# Mutating a minibinder against a bacterial protein-tyrosine-phosphatase

The target was a bacterial protein-tyrosine-phosphatase.

Target sequence: MLKILFLCHGNICRSPMAEYIMKELVKREDVADDWEIESAAVSREEIGNPVYPPARRKLLEQGIPCGQHAARQMTRADYDRFDLLIGMDRSNLRTMQRICGGDPDGKLYLLLDFTDRQGKEVADPWYTGDFDVVWEDLLEGCQALLREYR

Starting minibinder: MSLEERLREKIREGKLTLEDAKEVYRYLLEKAERGEIKILPEDKEWMERALRKIEEGEKEGDYEIARANKKNLGMLFNYLRRTPPDYFEKLLRR

Folding the sequences together gives this model.
Amino acid sequence: MLKILFLCHGNICRSPMAEYIMKELVKREDVADDWEIESAAVSREEIGNPVYPPARRKLLEQGIPCGQHAARQMTRADYDRFDLLIGMDRSNLRTMQRICGGDPDGKLYLLLDFTDRQGKEVADPWYTGDFDVVWEDLLEGCQALLREYR
Amino acid sequence: MSLEERLREKIREGKLTLEDAKEVYRYLLEKAERGEIKILPEDKEWMERALRKIEEGEKEGDYEIARANKKNLGMLFNYLRRTPPDYFEKLLRR
Repeated sequence: MLKILFLCHGNICRSPMAEYIMKELVKREDVADDWEIESAAVSREEIGNPVYPPARRKLLEQGIPCGQHAARQMTRADYDRFDLLIGMDRSNLRTMQRICGGDPDGKLYLLLDFTDRQGKEVADPWYTGDFDVVWEDLLEGCQALLREYR
Repeated sequence: MSLEERLREKIREGKLTLEDAKEVYRYLLEKAERGEIKILPEDKEWMERALRKIEEGEKEGDYEIARANKKNLGMLFNYLRRTPPDYFEKLLRR
């Protein structure tokens, strides 16, 4: 059982998109029972909110089911529970380290570090308004995760 | 300079207030209610929730939540660039 937590700033765009993409990928590969996939925020700004409508529309357009979602903030207990904690940008990683009190077990990752574009970030569509680029980056990252751990 | 560009500049200069943000939300919602612009139902519901969160955050002293919803800009920019600034000019020049 591999336990993955995707994180972004608000848990309404990038991290729930990654969660639903990854859930669909593992389902299509008939390995869903081997994966536990969740998402959370590094902030409390959007707690309780559903997936941001443009992000939800992008998922549905691409044939990815979007379940019921309520944004939540990560806690220190998440560090112990999950095997991989994966942020979208370096600001996420800095806040994740602060919440967790460091990274003694080496569990904190940047999503695109699993791809050929190591060091690159998934841009925040909250500011860009570009959900096509975010979709492509998240799909690439999730496919790389699947290849690495399946 | 478009309304979007003026709003981005006001944010960069630190001049956008919580009252300004509430007026942006009210402007778009009122225009949609009058049928002057089209806002998707999910987006309208999101905007209404964001406006409520700003107001509730101010009332309760939770300025982190209020300020976060002031910056819910991606959706707003999609609608603002399609809206003539007949009311908005004064707001963005303050």

All structures and effects on binding described here came from a prediction model, so treat them as presumably reasonable guesses rather than measurements.

## 1. W46L, E64D, G74V

This triple mutant ranked far below the starting design, and the model could not place it reliably on the target. W46, in the binder's third helix, had covered a largely nonpolar patch made of target I12, N49, P50, Y52 and P53. In the fourth helix, E64 had formed a salt bridge with target R44, while G74 only grazed target Y52 and W126. Leucine offers less surface than tryptophan, aspartate has less reach than glutamate, and valine adds bulk, so any of them could have contributed.

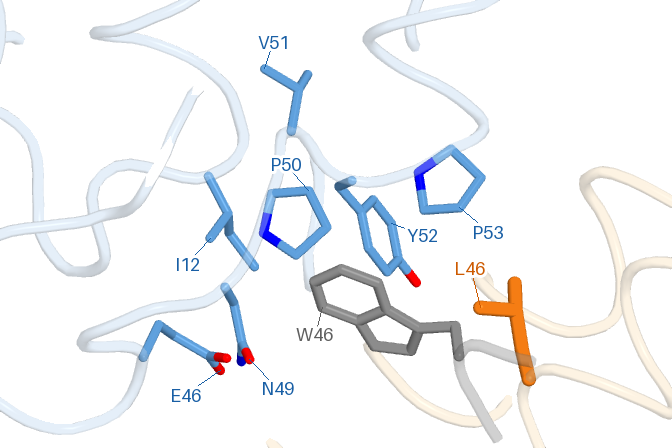
W46L overlaid on the earlier pose near target I12, N49, P50, Y52 and P53, with the old side chain gray, the new one orange and target residues blue. Here and below, any dashes link polar atoms that lie close in one sampled model; the discussion ignores those that don't recur across predictions.

## 2. N72H

N72H was predicted to be damaging. The binder's asparagine, in helix 4, had hydrogen-bonded to target Y52 and rested against target W126. Histidine can also hydrogen-bond, but its ring may not have suited the same geometry with these neighbors. No dependable pose emerged to check that idea.

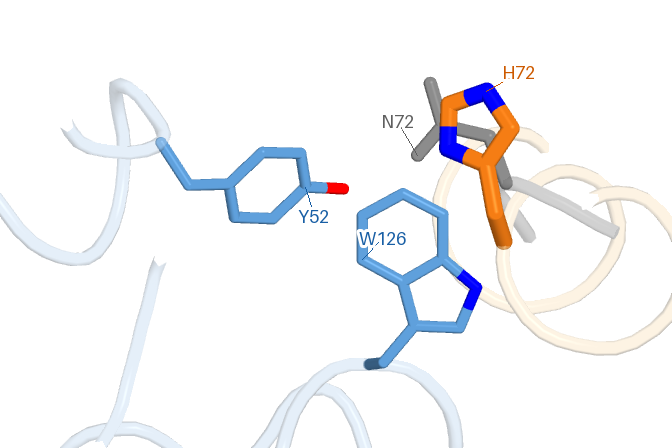
N72H overlaid on the earlier pose, beside target Y52 and W126.

## 3. E42L

E42L came out behind in the prediction. From helix 3, the glutamate had lain against target P53 and formed salt bridges with target R56 and R57. Leucine could plausibly still cover a proline, but it cannot pair with arginines, which may be why the placement became uncertain.

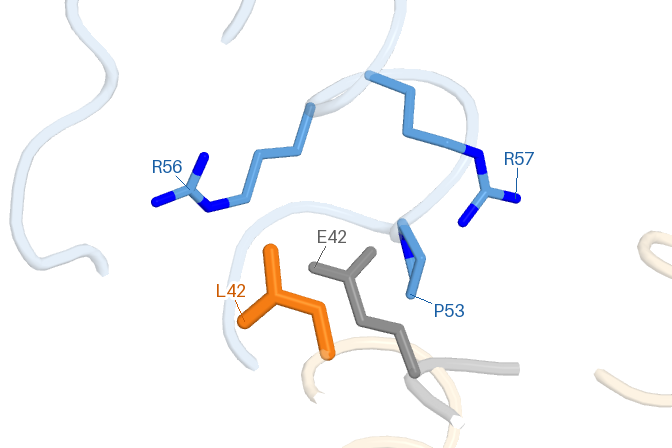
E42L with target P53, R56 and R57.

## 4. N72W

N72W was predicted to be neutral, and the starting design remained the running best. The tryptophan gave up the hydrogen bond to target Y52, made one to E46, and contacted I12, E46, Y52 and W126. Meanwhile, binder M75 lost its backbone hydrogen bond to target Y52 and its contact with P53. The gains and losses may simply have canceled.

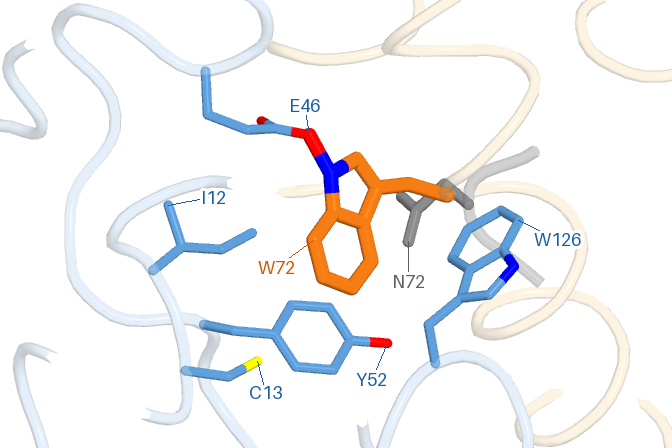
N72W among target I12, E46, Y52 and W126.

## 5. L40K, E42R, K71M

This mutant ranked much lower and had no trustworthy binding mode. Binder L40, in a loop, had touched target R57, and K71 in helix 4 had been linked to target W126 by a backbone hydrogen bond. The mutations at 40 and 42 put positive charges where the target presented R56 and R57. Repulsion is a likely explanation, although the effect of K71M could not be separated out.

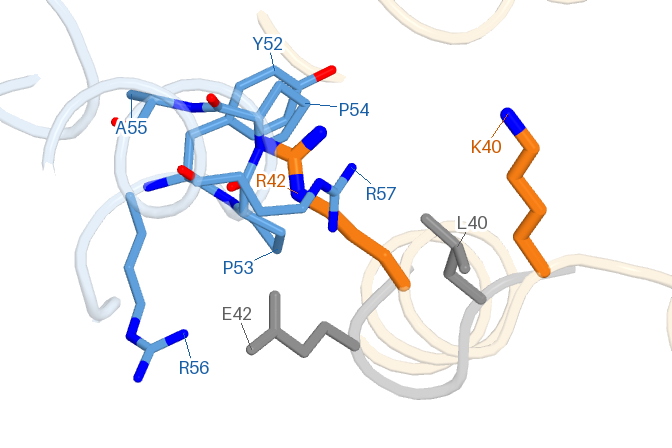
E42R and L40K overlaid on the earlier pose, near target P53, R56 and R57.

## 6. W46R, N72H, P84A

The combination was predicted to be deleterious, and its position on the target was unresolved. It replaced the binder's broad W46 ring with a flexible, charged chain and included N72H, which had already ranked lower alone. P84, in a binder loop, had made no consistent target contact. The first two mutations were thus the more obvious suspects.

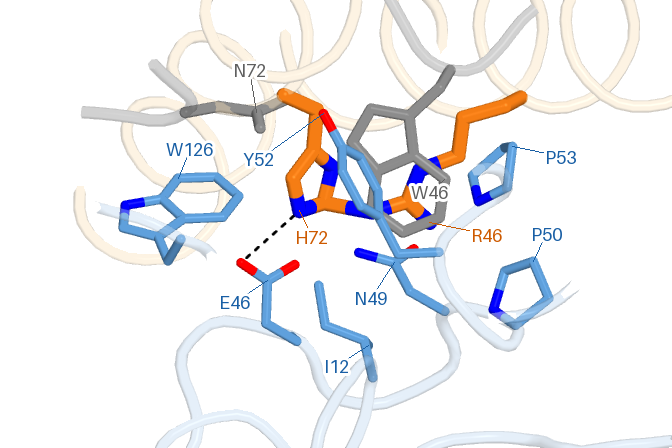
W46R and N72H with target I12, N49, P50, Y52, P53 and W126.

## 7. R49Q

R49Q ranked lower than the running best. The arginine, about one helical turn from binder W46, had leaned on target P50. A shorter, neutral glutamine might cover that proline less well, but the model offered no firm pose to inspect.

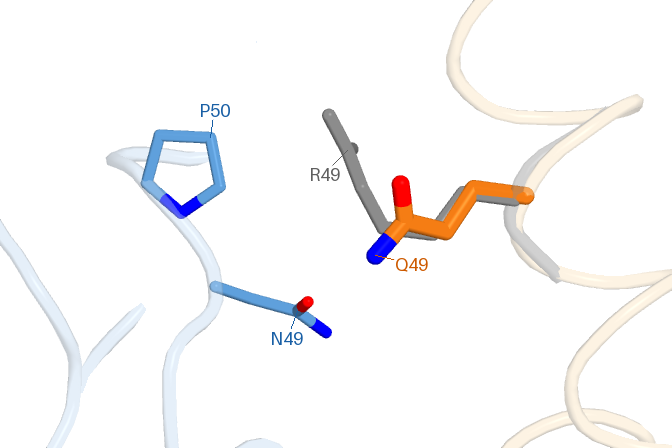
R49Q overlaid on the earlier pose, next to target N49 and P50.

## 8. E42Q

With E42Q the modelled interface deteriorated, to the point that the docking was unreliable. This was an informative comparison, because glutamine keeps roughly the size and shape of glutamate while dropping its charge. Together with E42L, it suggested that target R56 and R57 needed an acidic partner here.

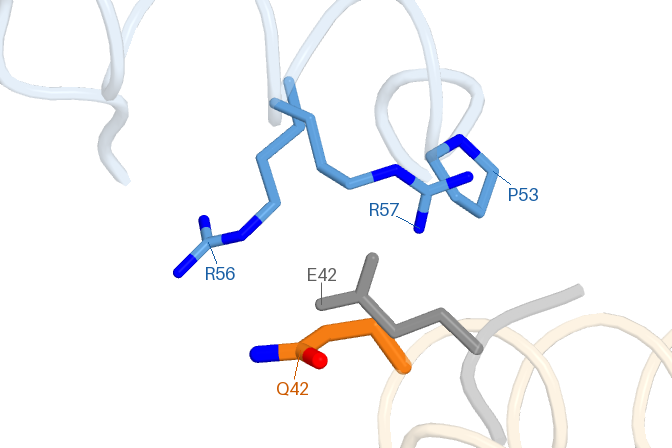
E42Q facing target P53, R56 and R57.

## 9. E42W, L73I, G74L

These mutations came out behind, with no well-defined predicted complex. Tryptophan removed the acid that had paired with target R56 and R57. Binder L73 had only brushed target W126, and G74 had been similarly marginal. The lost charge fitted the earlier results at 42, but the two helix 4 mutations may also have mattered.

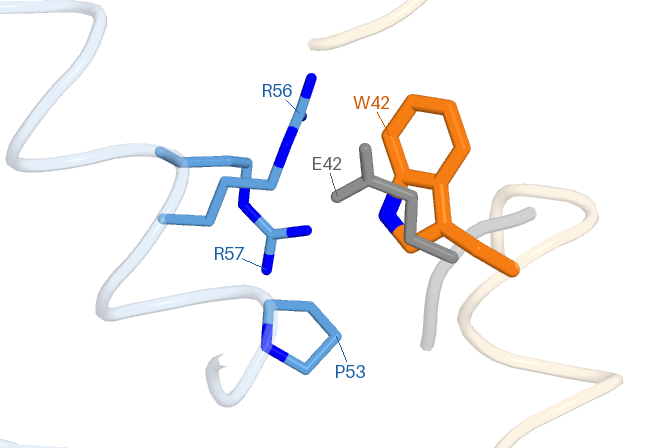
E42W overlaid on the earlier pose, by target P53, R56 and R57.

## 10. W46R

On its own, W46R was predicted to be severely damaging, and the model could not settle on a pose. Arginine is long, but it probably could not replace a broad, rigid indole over the target's I12, P50, Y52 and P53. Why the drop was larger here than in mutant 6, which contained the same mutation, was unclear.

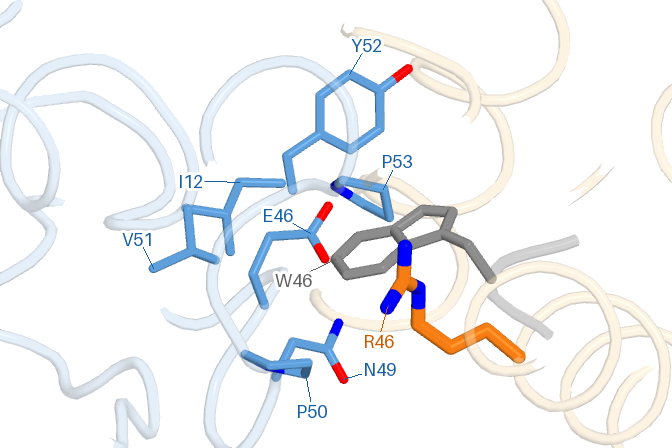
W46R overlaid on the earlier pose, against target I12, N49, P50, Y52 and P53.

## 11. R49Y

R49Y also ranked lower, again without a convincing placement. Aromatic rings often stack well on prolines, yet tyrosine did not substitute for the binder arginine that had touched target P50. Nonpolar surface alone was apparently insufficient.

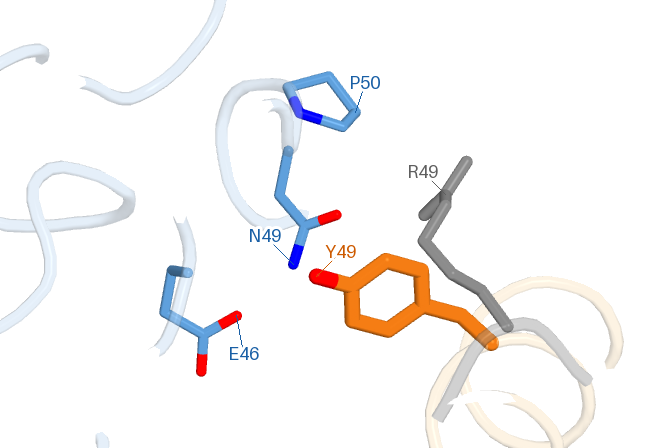
R49Y overlaid on the earlier pose, near target E46, N49 and P50.

## 12. K71R, N72H, G74T

This mutant came out ahead in the prediction and became the running best, so all three mutations were carried forward. Where K71 had made a backbone hydrogen bond to target W126, R71 lay against that ring and formed a salt bridge with target E45. H72 traded the asparagine's Y52 and W126 contacts for a hydrogen bond and packing with target E46. T74 supplied a side chain that reached W126.

Elsewhere on the binder, E64 gained contact with target E45, M75 with W126, and N78 hydrogen-bonded to the W126 backbone. M75 lost its backbone bond to Y52 and its contact with P53. Helix 4 seemed to have found a better fit to the target's acidic loop and tryptophan. No single mutation could be credited, but N72H had ranked lower alone, so its effect may have depended on its neighbors.

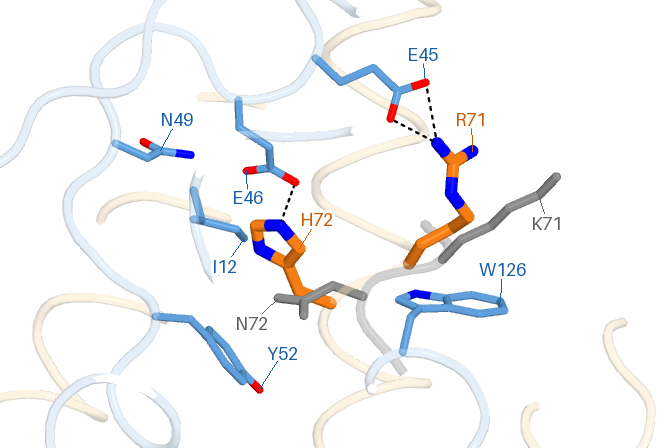
N72H and K71R with target E45, E46, Y52 and W126.

## 13. R49K

R49K ranked far below the new running best, and the pose became uncertain. Lysine kept the positive charge, so charge alone did not account for the preference at this position beside target P50. Arginine's flat guanidinium group may have mattered, at the interface or within the binder, but one modest contact did not explain so large a drop.

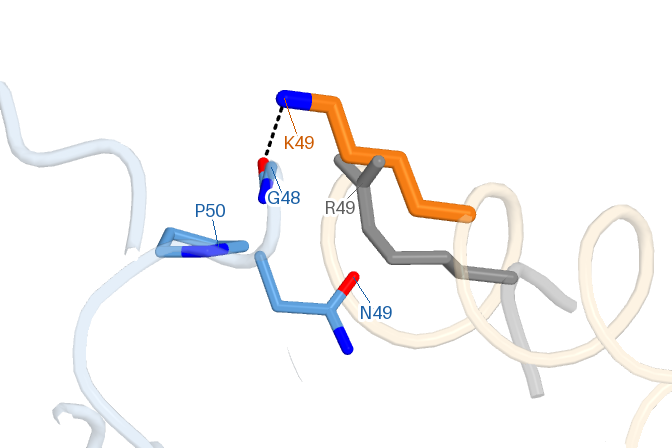
R49K beside target G48, N49 and P50.

## 14. R67E, L76Y, P85L

The modelled interface improved, and this mutant took over as the running best. In helix 4, L76 had hardly reached target Y52, whereas Y76 was linked to it by a backbone hydrogen bond. Binder Y79 also gained a hydrogen bond to target R57. Neither position 67, in the same helix, nor loop position 85 contacted the target consistently before or after. L76Y was the most visible change, but indirect effects from the other two remained possible.

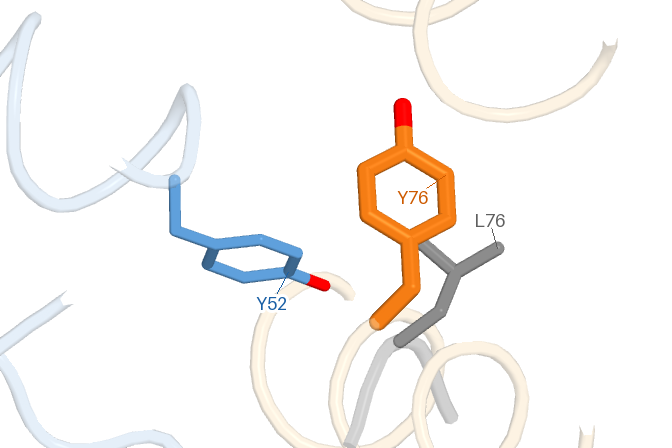
L76Y next to target Y52.

## 15. I65M

I65M was predicted to be deleterious. The isoleucine, early in the binder's fourth helix, had sat against target E45, and methionine made only a glancing contact there. A compact, branched side chain probably held that packing better than a longer, more flexible one.

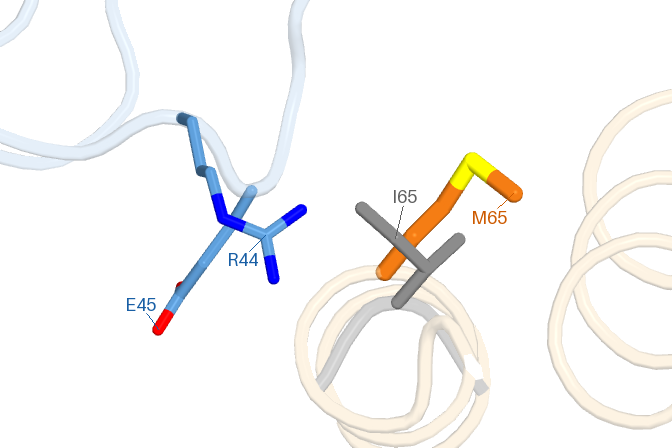
I65M with target R44 and E45.

## 16. R26E

R26E was predicted to be strongly advantageous and joined the running best. Position 26, in the binder's second helix, had no persistent target contact as either residue, yet the interface shifted. Binder I65 gained contact with target R44, and H72 now hydrogen-bonded to and rested on target Y52, while no longer packing against E46. Binder R49 let go of target P50, and K53 lost its hydrogen bond to target N49.

The charge reversal may have altered the binder's helix arrangement or overall electrostatics. The contacts did not reveal the mechanism.

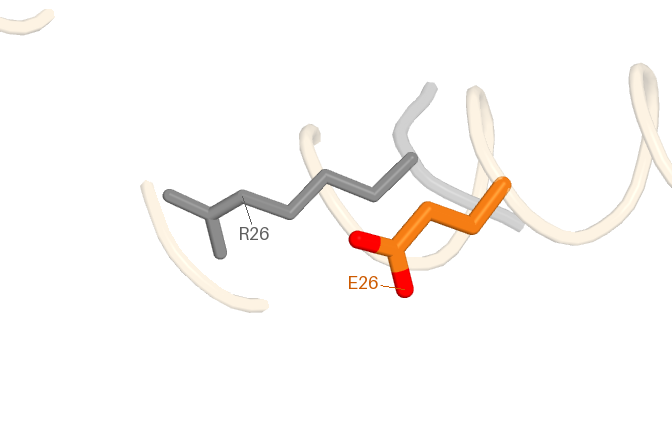
R26E with the old binder overlaid on the new pose and no target residue near enough to be drawn.

## 17. W46M, N78Y, R82S

This mutant came out far behind and was not kept. M46 still touched target Y52 and P53 but lost the tryptophan's contacts with I12, N49 and P50. In helix 4, N78 had hydrogen-bonded to the backbone of target Y127 and touched T128, whereas Y78 only skimmed that region. R82 had lain against target G129 and D130 and formed a salt bridge with D130, none of which serine retained. A new hydrogen bond from binder R49 to target N49 apparently did not compensate, and the damage could not be assigned to any one mutation.

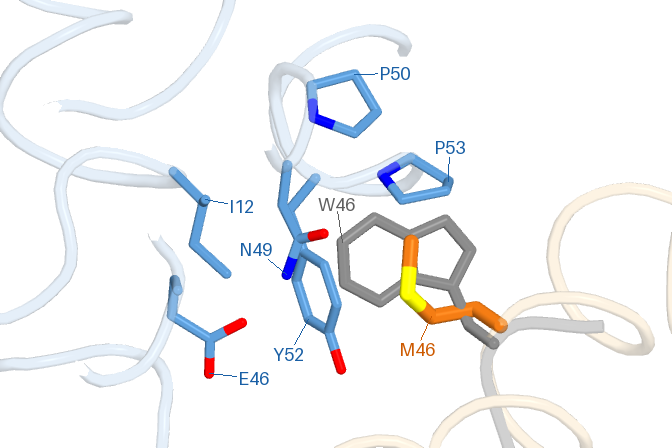
W46M with target I12, N49, P50, Y52 and P53.

## The best design and what the target wanted

Mutant 16 was the best overall. It carried R26E, R67E, K71R, N72H, G74T, L76Y and P85L, ranked far above the start, and had a confidently predicted interface.

Final sequence: MSLEERLREKIREGKLTLEDAKEVYEYLLEKAERGEIKILPEDKEWMERALRKIEEGEKEGDYEIAEANKRHLTMYFNYLRRTPLDYFEKLLRR

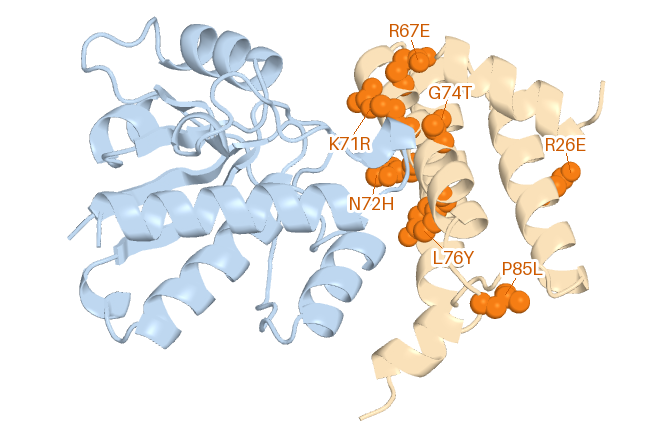
The final complex, with the target pale blue, the binder pale orange and side chains that differ from the start shown as orange spheres.

On helix 3, the predictions favored an acid at binder position 42 facing target R56 and R57, backed by D43, and a broad tryptophan at 46 over the patch around P50, Y52 and P53. They also favored arginine at 49, even though its P50 contact eventually disappeared.

Further along, binder D62 and E64 paired with target R44, while branched I65 and small A68 fitted against E45. R71 bridged to E45, hydrogen-bonded to H9 and touched W126, and H72 hydrogen-bonded to E46 and Y52, though histidine was favored only when introduced with R71 and T74. Binder M75, Y76 and Y79 together provided nonpolar and aromatic cover for target Y52, P54, W126 and F131. Polar N78 met the Y127 backbone and basic R82 met D130. From helix 5, Y87 hydrogen-bonded to target E61, and F88 and L91 covered the area around R57. Several of these positions were never mutated, so their roles rested on the modelled structure alone.

The predictions argued against removing or reversing the charge at 42, replacing W46 or R49, putting methionine at 65, or assuming that a conservative swap would be tolerated. They also favored glutamate at 26, a reason to look beyond the residues that touch the target.